The target is a PHP domain-containing protein.

Target sequence: MDYAWKEAKEEAKKLDMIFIPAIEIKTLSGHLIGLGLTEFVPSLLDLEETIDRIHEQGAIAVAPHPYDIKGDGIREGIKHVDAVEVFNPYNMDRISNKLAVKTAKKLGKPMVVGSDAHTVNMLGRCLNEINAWDVDSVLKEIMKNRVKLSVGYFSMDILVDWVKKRFELSEWYVLDYIDNNYSPLKSWVSKRMLHRFLHSKNPINKFIWKSMGYTGLTASVFYSFLTNQKTNI

Starting minibinder sequence: MRYFFIVDGDGQRVIVFASKYPDVTVSVEPLSDDRFLLILERGGEYRTVEVDRDDAPASALRLLREFLEARRR

Predicted complex (target, then binder):
Amino acid sequence: MDYAWKEAKEEAKKLDMIFIPAIEIKTLSGHLIGLGLTEFVPSLLDLEETIDRIHEQGAIAVAPHPYDIKGDGIREGIKHVDAVEVFNPYNMDRISNKLAVKTAKKLGKPMVVGSDAHTVNMLGRCLNEINAWDVDSVLKEIMKNRVKLSVGYFSMDILVDWVKKRFELSEWYVLDYIDNNYSPLKSWVSKRMLHRFLHSKNPINKFIWKSMGYTGLTASVFYSFLTNQKTNI
Amino acid sequence: MRYFFIVDGDGQRVIVFASKYPDVTVSVEPLSDDRFLLILERGGEYRTVEVDRDDAPASALRLLREFLEARRR
């Protein structure tokens, strides 16, 4: 484990970059990021015990997407963490991000934003700008809430194109997964749907995918409004 | 002036590194519990490599170096 991270640190130095070892850990209360770890932290522990183990390593505990509609966030558990991810571009409902900002400010918690390495257009939208020179100084600047935040949501066109490109780049591996894990009928249906999605040149296909995306977005906003309106922080 | 981004490896592991190259994307796609496909993209060009989960951070940085060297030539 730490040998792989040591190699990554060396490669980052060659690029004049800082590599920060981290794990997103599933706790009994939801997901938590250990930032600046030196070894793994076991999953499925109590939130506070997980935080203690992160701190034992000199790392900090960050609450990712605490109010996400998928239910992976620790919600009110953010009172126990060192910093809060107040913006995740995948929280397209927007209410979840606004609640995270409001709650982090109320609790006096340092704020960071989530980034997504899946597309080039997304990197420029969600940035944590920190004046630091090594892992420890990055962590200290976060703890002091000295992070300049840049945020932005994805357009539906970008999201549809991203999903299509992701499958195009990994098509061999997706097909292999389908062959090894799906029943013959499910495999056949899944492969036909994947092929149509990736290779149809019909403009109506793009319109259909965008329409499905907008429908899902509307549902997520409605669900988030009902779910997060009742959060009492 | 350094910045970083988090590579969310849904399902337990996150690769975090600082980058000053916003036109480059690194993606991590699971192939099995211990095998990942790394996908690095810049301006419509891409490279892929299959790695063990523990080797993914170093491999992503090596791929990034290759793209940067090609761009500067």
């Amino acid at each position: 484990m730490d040998y792989a991270w040591k190699e990554a640190k060396e490669e980052a130095k060659k690029l004049d970059m800082i590599f920060i070892p981290a794990i997103e850990i599933k706790t009994l209360s939801g997901h938590l990021i250990g930032l600046g770890l030196t070894e793994f932290v076991p999953s499925l522990l109590d939130l506070e015990e997980t935080i203690d183990r992160i701190h034992e390593q000199g790392a900090i505990a960050v609450a990712p997407h605490p109010y996400d509609i998928k239910g992976d966030g620790i919600r009110e558990g953010i009172k126990h963490v060192d910093a809060v991810e107040v913006f995740n571009p995948y929280n397209m409902d927007r209410i979840s991000n606004k609640l995270a900002v409001k709650t982090a400010k109320k609790l006096g918690k340092p704020m960071v934003v989530g980034s997504d390495a899946h597309t080039v257009n997304m990197l420029g939208r969600c940035l944590n700008e920190i004046n630091a020179w090594d892992v420890d100084s990055v962590l200290k600047e976060i703890m002091k809430n000295r992070v300049k935040l840049s945020v932005g949501y994805f357009s539906m066109d970008i999201l549809v194109d991203w999903v299509k490109k992701r499958f195009e780049l990994s098509e061999w591996y997706v097909l292999d997964y389908i062959d090894n894990n799906y029943s013959p009928l499910k495999s056949w249906v899944s492969k036909r749907m994947l092929h149509r999605f990736l290779h149809s040149k019909n403009p109506i296909n793009k319109f259909i995918w965008k329409s499905m995306g907008y429908t899902g977005l509307t549902a997520s906003v409605f669900y988030s409004f009902l779910t997060n309106q009742k959060t009492n922080i | 002036m350094r910045y970083f981004f988090i590579v969310d490896g849904d399902g337990q592991r996150v690769i975090v590194f600082a980058s000053k190259y916003p036109d480059v994307t690194v993606s991590v796609e699971p192939l099995s519990d211990d095998r990942f496909l790394l996908i690095l993209e810049r301006g419509g060009e891409y490279r892929t490599v299959e790695v063990d989960r523990d080797d993914a951070p170093a491999s992503a940085l090596r791929l990034l170096r290759e793209f940067l060297e090609a761009r500067r030539r």

All structures and outcomes below are computed predictions, and none has been tested experimentally.

The first trial is R2K+V14A. In the binder's first strand, Arg2 forms a salt bridge with target Asp16, while Val14 in the second strand rests against target Ile23. Predicted binding is essentially unchanged, and the starting design remains the running best. The binder settles differently, with Lys2 only grazing target Asn128 and Ala14 making no consistent contact. The contacts do not explain why these losses are tolerated.

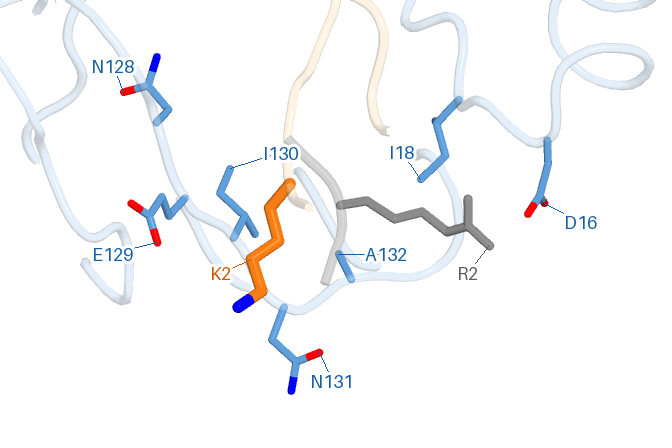
R2K is shown near target Asp16 and Asn128, with the old side chain in gray, the new one in orange and target residues in blue. Throughout, dashed lines are the polar contacts of just the one model drawn; a bond that most other predictions lack is treated as absent in the text.

Trial 2, Y3R+F4L, alters the binder's first strand, where Tyr3 brushes target Leu127 and Asn128, and Phe4 lies against target Ile130. The modelled interface improves, and both replacements are kept. Arg3 leans on target Leu127, while Leu4 reaches target Ile142 and makes backbone hydrogen bonds to target Ser115 and Asn128. Binder Met1, Arg2 and Ile6 also gain contacts. The strand probably pairs more closely with the target's own, though neither replacement can be credited alone.

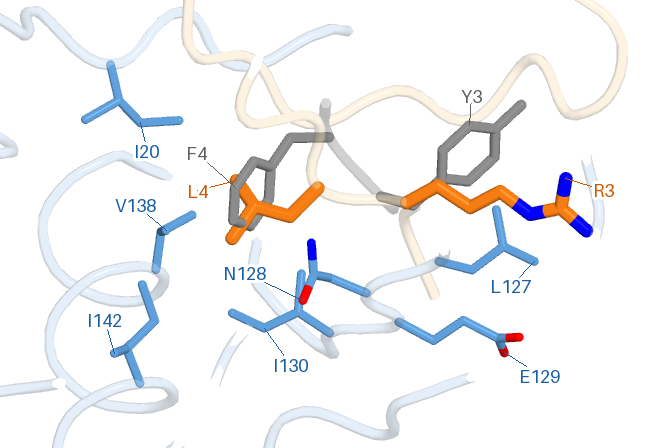
Y3R+F4L is shown with target Leu127, Asn128, Ile130 and Ile142.

In trial 3, Q12G+L61F, the binder gives up a second-strand glutamine with a backbone hydrogen bond to target Glu24, and a helix leucine touching target Ala8, Glu11, Ala12, Met17 and Phe19. This design is predicted to bind better and becomes the running best. Gly12 hardly meets the target, but Phe61 retains the leucine's partners and adds target Leu15. The larger ring may fill this mostly nonpolar patch more completely, although the glycine could also contribute.

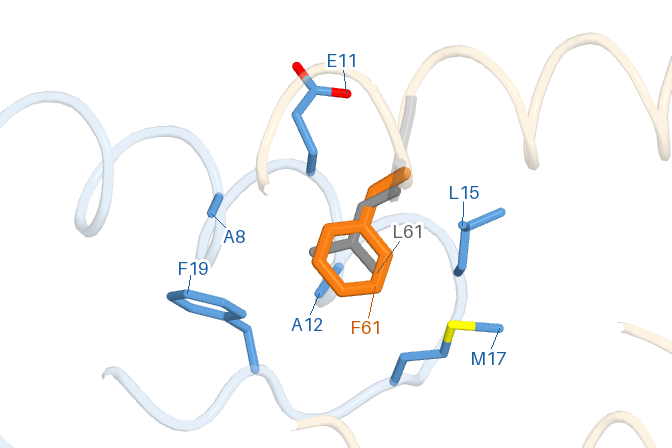
L61F is shown among target Ala8, Glu11, Ala12, Leu15, Met17 and Phe19.

Trial 4 combines V16A+T25G+D54R. Binder Val16 contacts target Ile20, Ala22 and Leu35, Thr25 in the third strand lies along target Ala117, His118, Thr119 and Leu123, and Asp54 in the helix skims target Ala4. The score is about level, so nothing is carried forward. Ala16 holds only target Ile20, including their backbone hydrogen bond, Gly25 loses most contact, and Arg54 meets target Tyr3. The preserved backbone pairing may cushion the loss of side-chain packing.

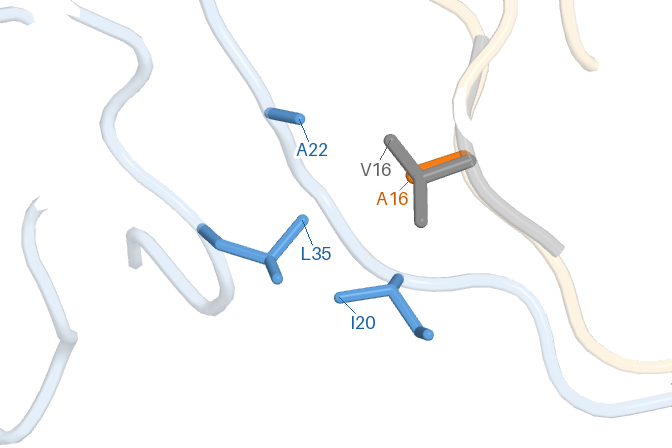
V16A is shown beside target Ile20, Ala22 and Leu35.

L4S+F61I follows as trial 5. Binder Leu4 sits against target Asn128, Val138 and Ile142, and Phe61 covers the patch around target Leu15, Met17 and Phe19. The pair is predicted to be very harmful and is dropped. No reliable binding arrangement emerges, so new contacts cannot be assigned. A small polar serine and a shorter, branched isoleucine plausibly weaken both hydrophobic anchors at once.

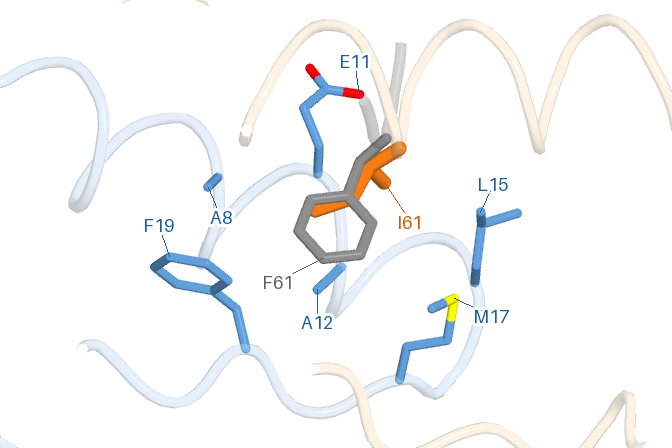
F61I is shown with target Ala8, Glu11, Ala12, Leu15, Met17 and Phe19.

Trial 6, L31F+F61Q, replaces the binder's third-strand leucine next to target Tyr173, along with the same helix phenylalanine. The modelled interface deteriorates, and the running best stands. Phe31 contacts target Leu169 instead, while Gln61 keeps only target Glu11 and Ala12. A polar amide is probably a poor match for the patch's hydrophobic side chains, but binder Thr25 and Ser27 also lose contacts with target His118.

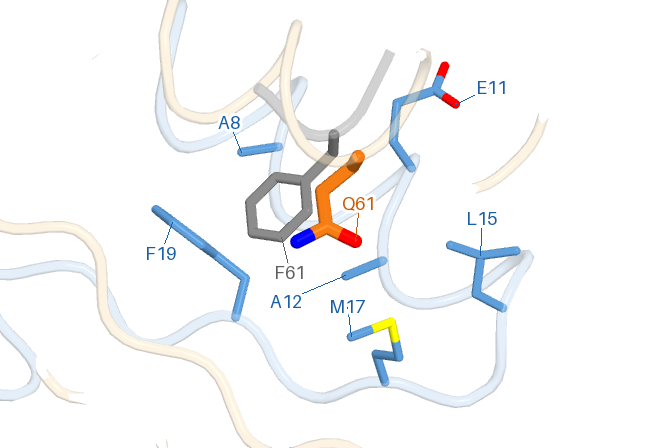
F61Q is shown facing target Glu11, Ala12, Leu15, Met17 and Phe19.

Trial 7 introduces L37V+L64Q. Leu37 in the binder's fourth strand touches target Ser170, and Leu64 in its helix touches target Leu15 and Met17. The replacements are predicted to be harmless but bring no gain, and are not kept. Val37 has no lasting partner, and Gln64 still reaches target Met17. Both positions seem to lie at the margin of the interface.

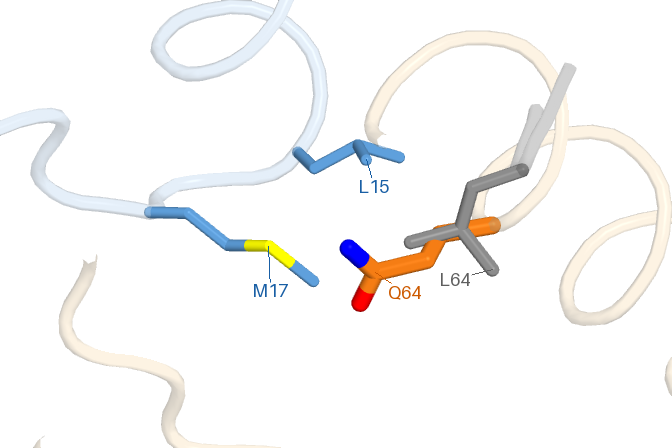
L64Q is shown next to target Leu15 and Met17.

Trial 8 makes R3E+D8E+K20E. Binder Arg3 rests on target Leu127, first-strand Asp8 lies near the similarly charged target Glu24, and Lys20 in a loop forms a salt bridge with target Asp16. The variant is inferior by the score and is set aside. The binder moves, Glu3 hydrogen bonds to target Asn128, and Glu8 and Glu20 find no stable partners. Binder Arg2 also loses its bridge to target Asp16, and Leu4 its strand pairing. Added negative charge may be unwelcome near this acidic residue.

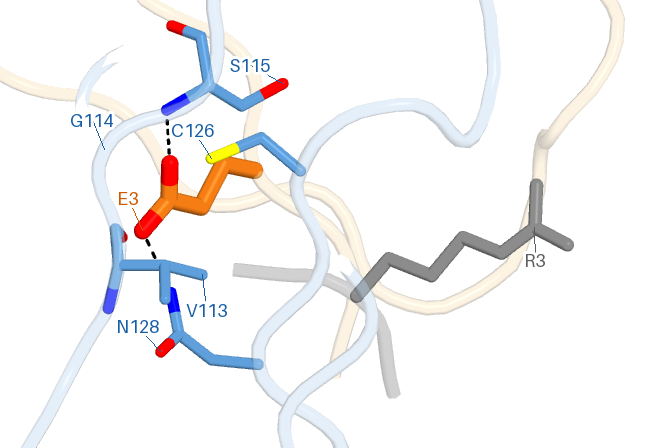
R3E is shown near target Val113, Ser115 and Asn128, with the old binder laid onto the new pose.

In trial 9, L4F+L64N, the outgoing binder residues are Leu4, which pairs with target Asn128 and touches target Val138 and Ile142, and Leu64, beside target Leu15 and Met17. The design is predicted to bind far worse and is discarded. The model cannot place it on the target with confidence. Phenylalanine may crowd the closely paired strand, but the starting design docks with Phe4, so asparagine, which tends to destabilize helices, may share responsibility.

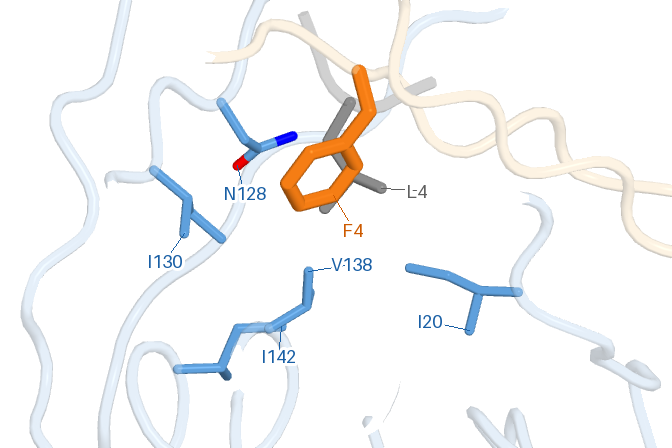
L4F is shown among target Ile20, Asn128, Ile130, Val138 and Ile142.

Trial 10 tests R2Q+F17L. Binder Arg2 now makes a salt bridge with target Asp16, hydrogen bonds to the backbone of target Asp16, Ile130 and Ala132, and touches target Ile18. Second-strand Phe17 only skirts the target stretch from Met17 to Ile20. The modelled interface deteriorates sharply, and neither replacement is retained. Gln2 keeps the bonds to target Ile130 and Ala132 but loses Asp16 and Ile18, while Leu17 meets target Met17. Losing the positive charge, which the earlier lysine preserved, is a plausible cause, though third- and fourth-strand contacts vanish too.

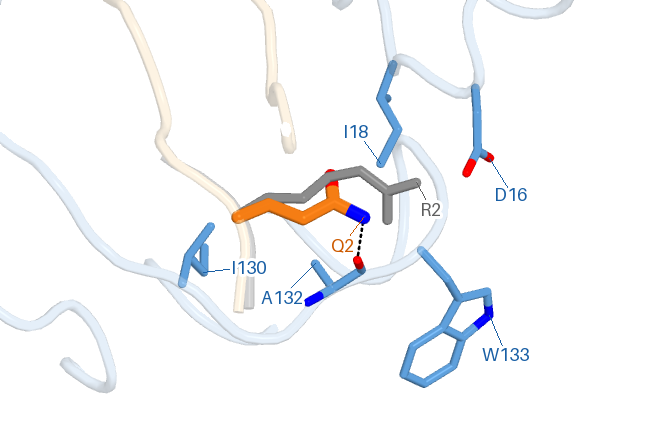
R2Q is shown with target Asp16, Ile18, Ile130 and Ala132.

Trial 11, F5H+Y46R, exchanges two binder aromatics: first-strand Phe5, against target Ser115 and Leu123, and fifth-strand Tyr46, against target Lys165 and Leu169. The pair is predicted to be helpful and joins the running best. His5 makes only faint contact with target Ser115, and Arg46 lies against target Lys165 despite their shared positive charge. Binder Phe17 regains target Met17, but other contacts disappear, leaving the gain unexplained.

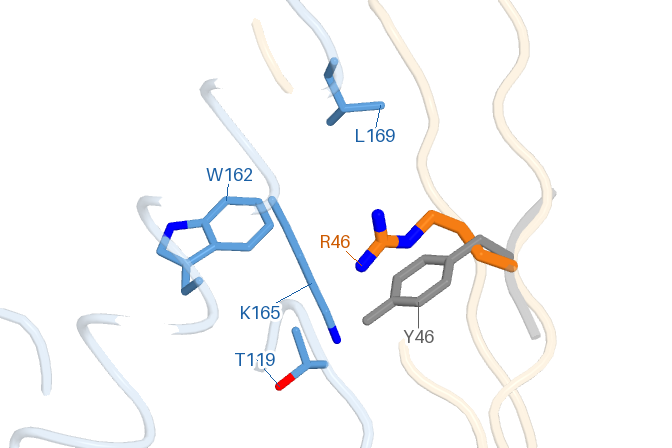
Y46R is shown near target Thr119, Trp162, Lys165 and Leu169.

K20F+D54E, trial 12, removes the binder lysine bridged to target Asp16 and lengthens the aspartate that grazes target Ala4. The result is far inferior by the score and is not adopted. No dependable bound structure is obtained. Since position 54 tolerates arginine and both designs lacking Lys20 fare worse, the lost salt bridge is the likelier cause, though it is never tested alone.

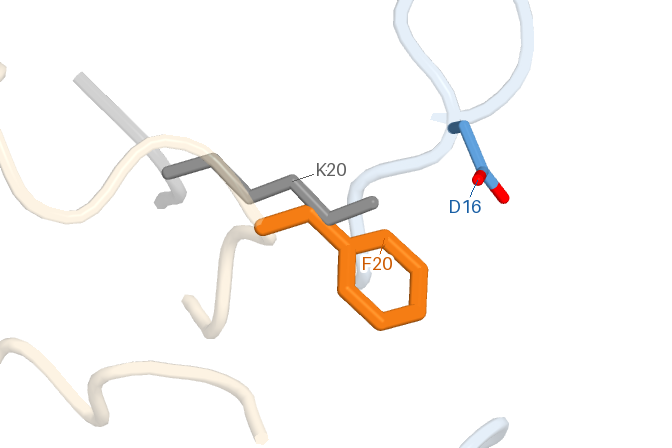
K20F is shown with target Asp16.

Trial 13 applies D8W+Y21F to binder Asp8, near target Glu24, and to the loop residue Tyr21, which touches target Met17. This variant is predicted to bind worse, leaving the running best in place. Trp8 reaches target Ile33, Glu85 and Asp116, and Phe21 keeps the methionine contact. The bulky ring may sit poorly among acidic groups, or the tyrosine's hydroxyl may matter in a way the contacts do not show.

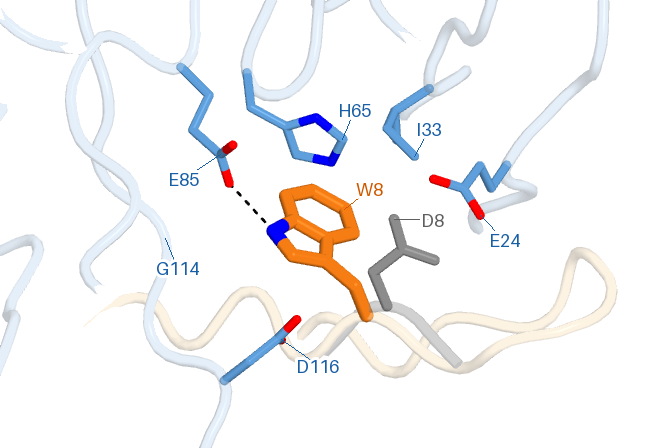
D8W is shown among target Glu24, Ile33, Glu85 and Asp116.

Trial 14 is T25A+V28I+P57A. Binder Thr25 touches target Ala117, Thr119 and Leu123, third-strand Val28 has no regular target partner, and Pro57 in the helix meets target Phe19. The modelled interface improves, and all three replacements are carried forward. Ala25 retains target Ala117 and Leu123, Ile28 stays clear of the target, and Ala57 keeps target Phe19. With no new packing at these positions, the benefit may come from the binder's own fold, as alanine generally suits a helix better than proline.

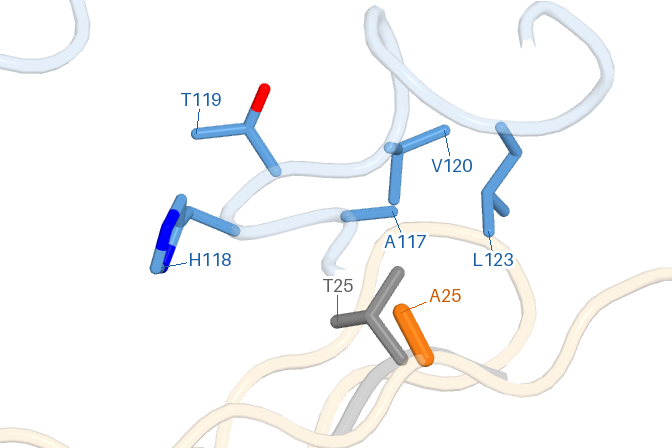
T25A is shown beside target Ala117, His118, Thr119 and Leu123.

In trial 15, D8S+D54R replaces two binder aspartates, the first near target Glu24 and the second against target Met1. The score hardly moves, and the running best is unchanged. Ser8 makes a backbone hydrogen bond with target Asp116, while Arg54 only brushes target Met1 and Ala4. Relief from charge repulsion may be offset by the loss of the salt bridge between binder Arg65 and target Glu11.

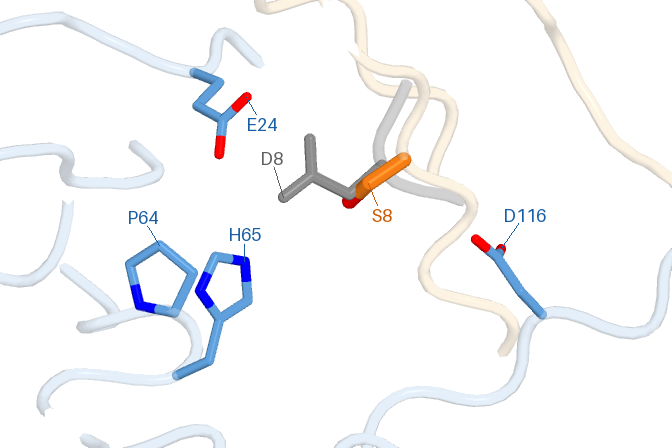
D8S is shown with target Glu24, Pro64, His65 and Asp116.

Trial 16 combines D8S+G11Q+L64V. Binder Asp8 neighbors target Glu24, Gly11 in a loop makes no persistent contact, and Leu64 now lightly touches target Leu15 and Met17. The combination is predicted to be harmful and is not kept. Ser8 again bonds with target Asp116, Gln11 finds no partner, and Val64 rests against target Leu15. Because Ser8 is tolerated in the previous trial, the cost may come from losing a flexible loop glycine or placing a branched valine in the helix.

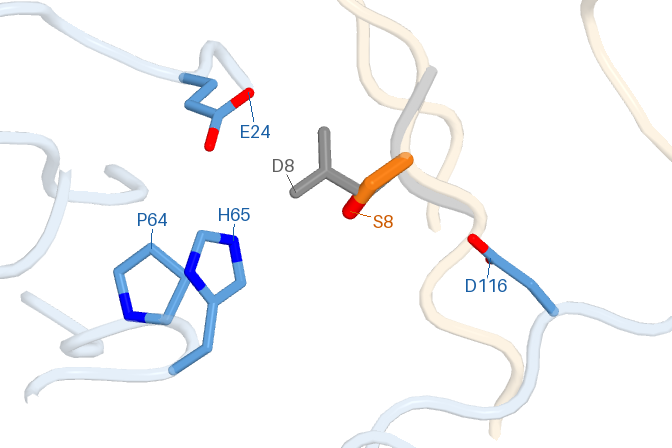
D8S is shown near target Glu24, His65 and Asp116.

The best design overall comes from trial 14 and carries Y3R+F4L+F5H+Q12G+T25A+V28I+Y46R+P57A+L61F. It is far superior to the start by the score, and its interface is modelled with confidence.

Final sequence: MRRLHIVDGDGGRVIVFASKYPDVAVSIEPLSDDRFLLILERGGERRTVEVDRDDAAASAFRLLREFLEARRR

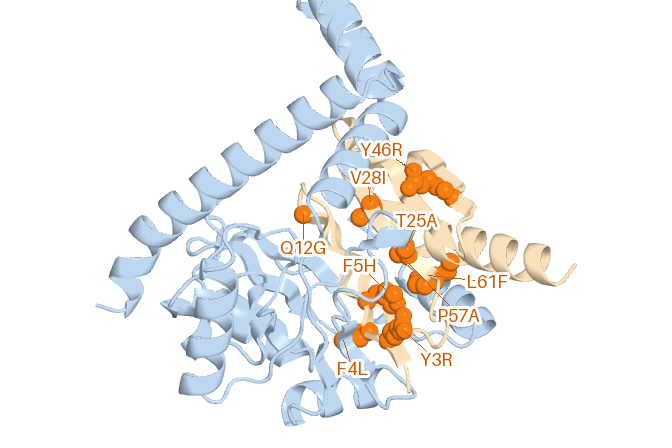
The whole final complex is shown with the target in pale blue, the binder in pale orange and the side chains that differ from the start as orange spheres.

For this target, the predictions favor a binder whose strands pair with the target backbone, through binder positions 2 and 4 at target Ile130 and Asn128, and positions 16 and 18 at target Ile20 and Ile18. They favor leucine at binder position 4, reaching target Ile142, and a large hydrophobic side chain such as phenylalanine at 61, covering target Leu15, Met17 and Phe19. Positive residues at binder positions 2 and 20 complement target Asp16. The best design also sets binder Glu29 against target Arg166, and Arg62 and Arg65 against target Glu7 and Glu11, although these pairs are never varied directly. Alanine suffices at binder positions 25 and 57, while 37 and 54 tolerate some change.

Because replacements always come in groups, the cautions are inferences. The predictions disfavor polar or smaller side chains at binder positions 4 and 61, a return to phenylalanine at 4, loss of positive charge near target Asp16, a bulky ring at 8, and poor helix formers at 64.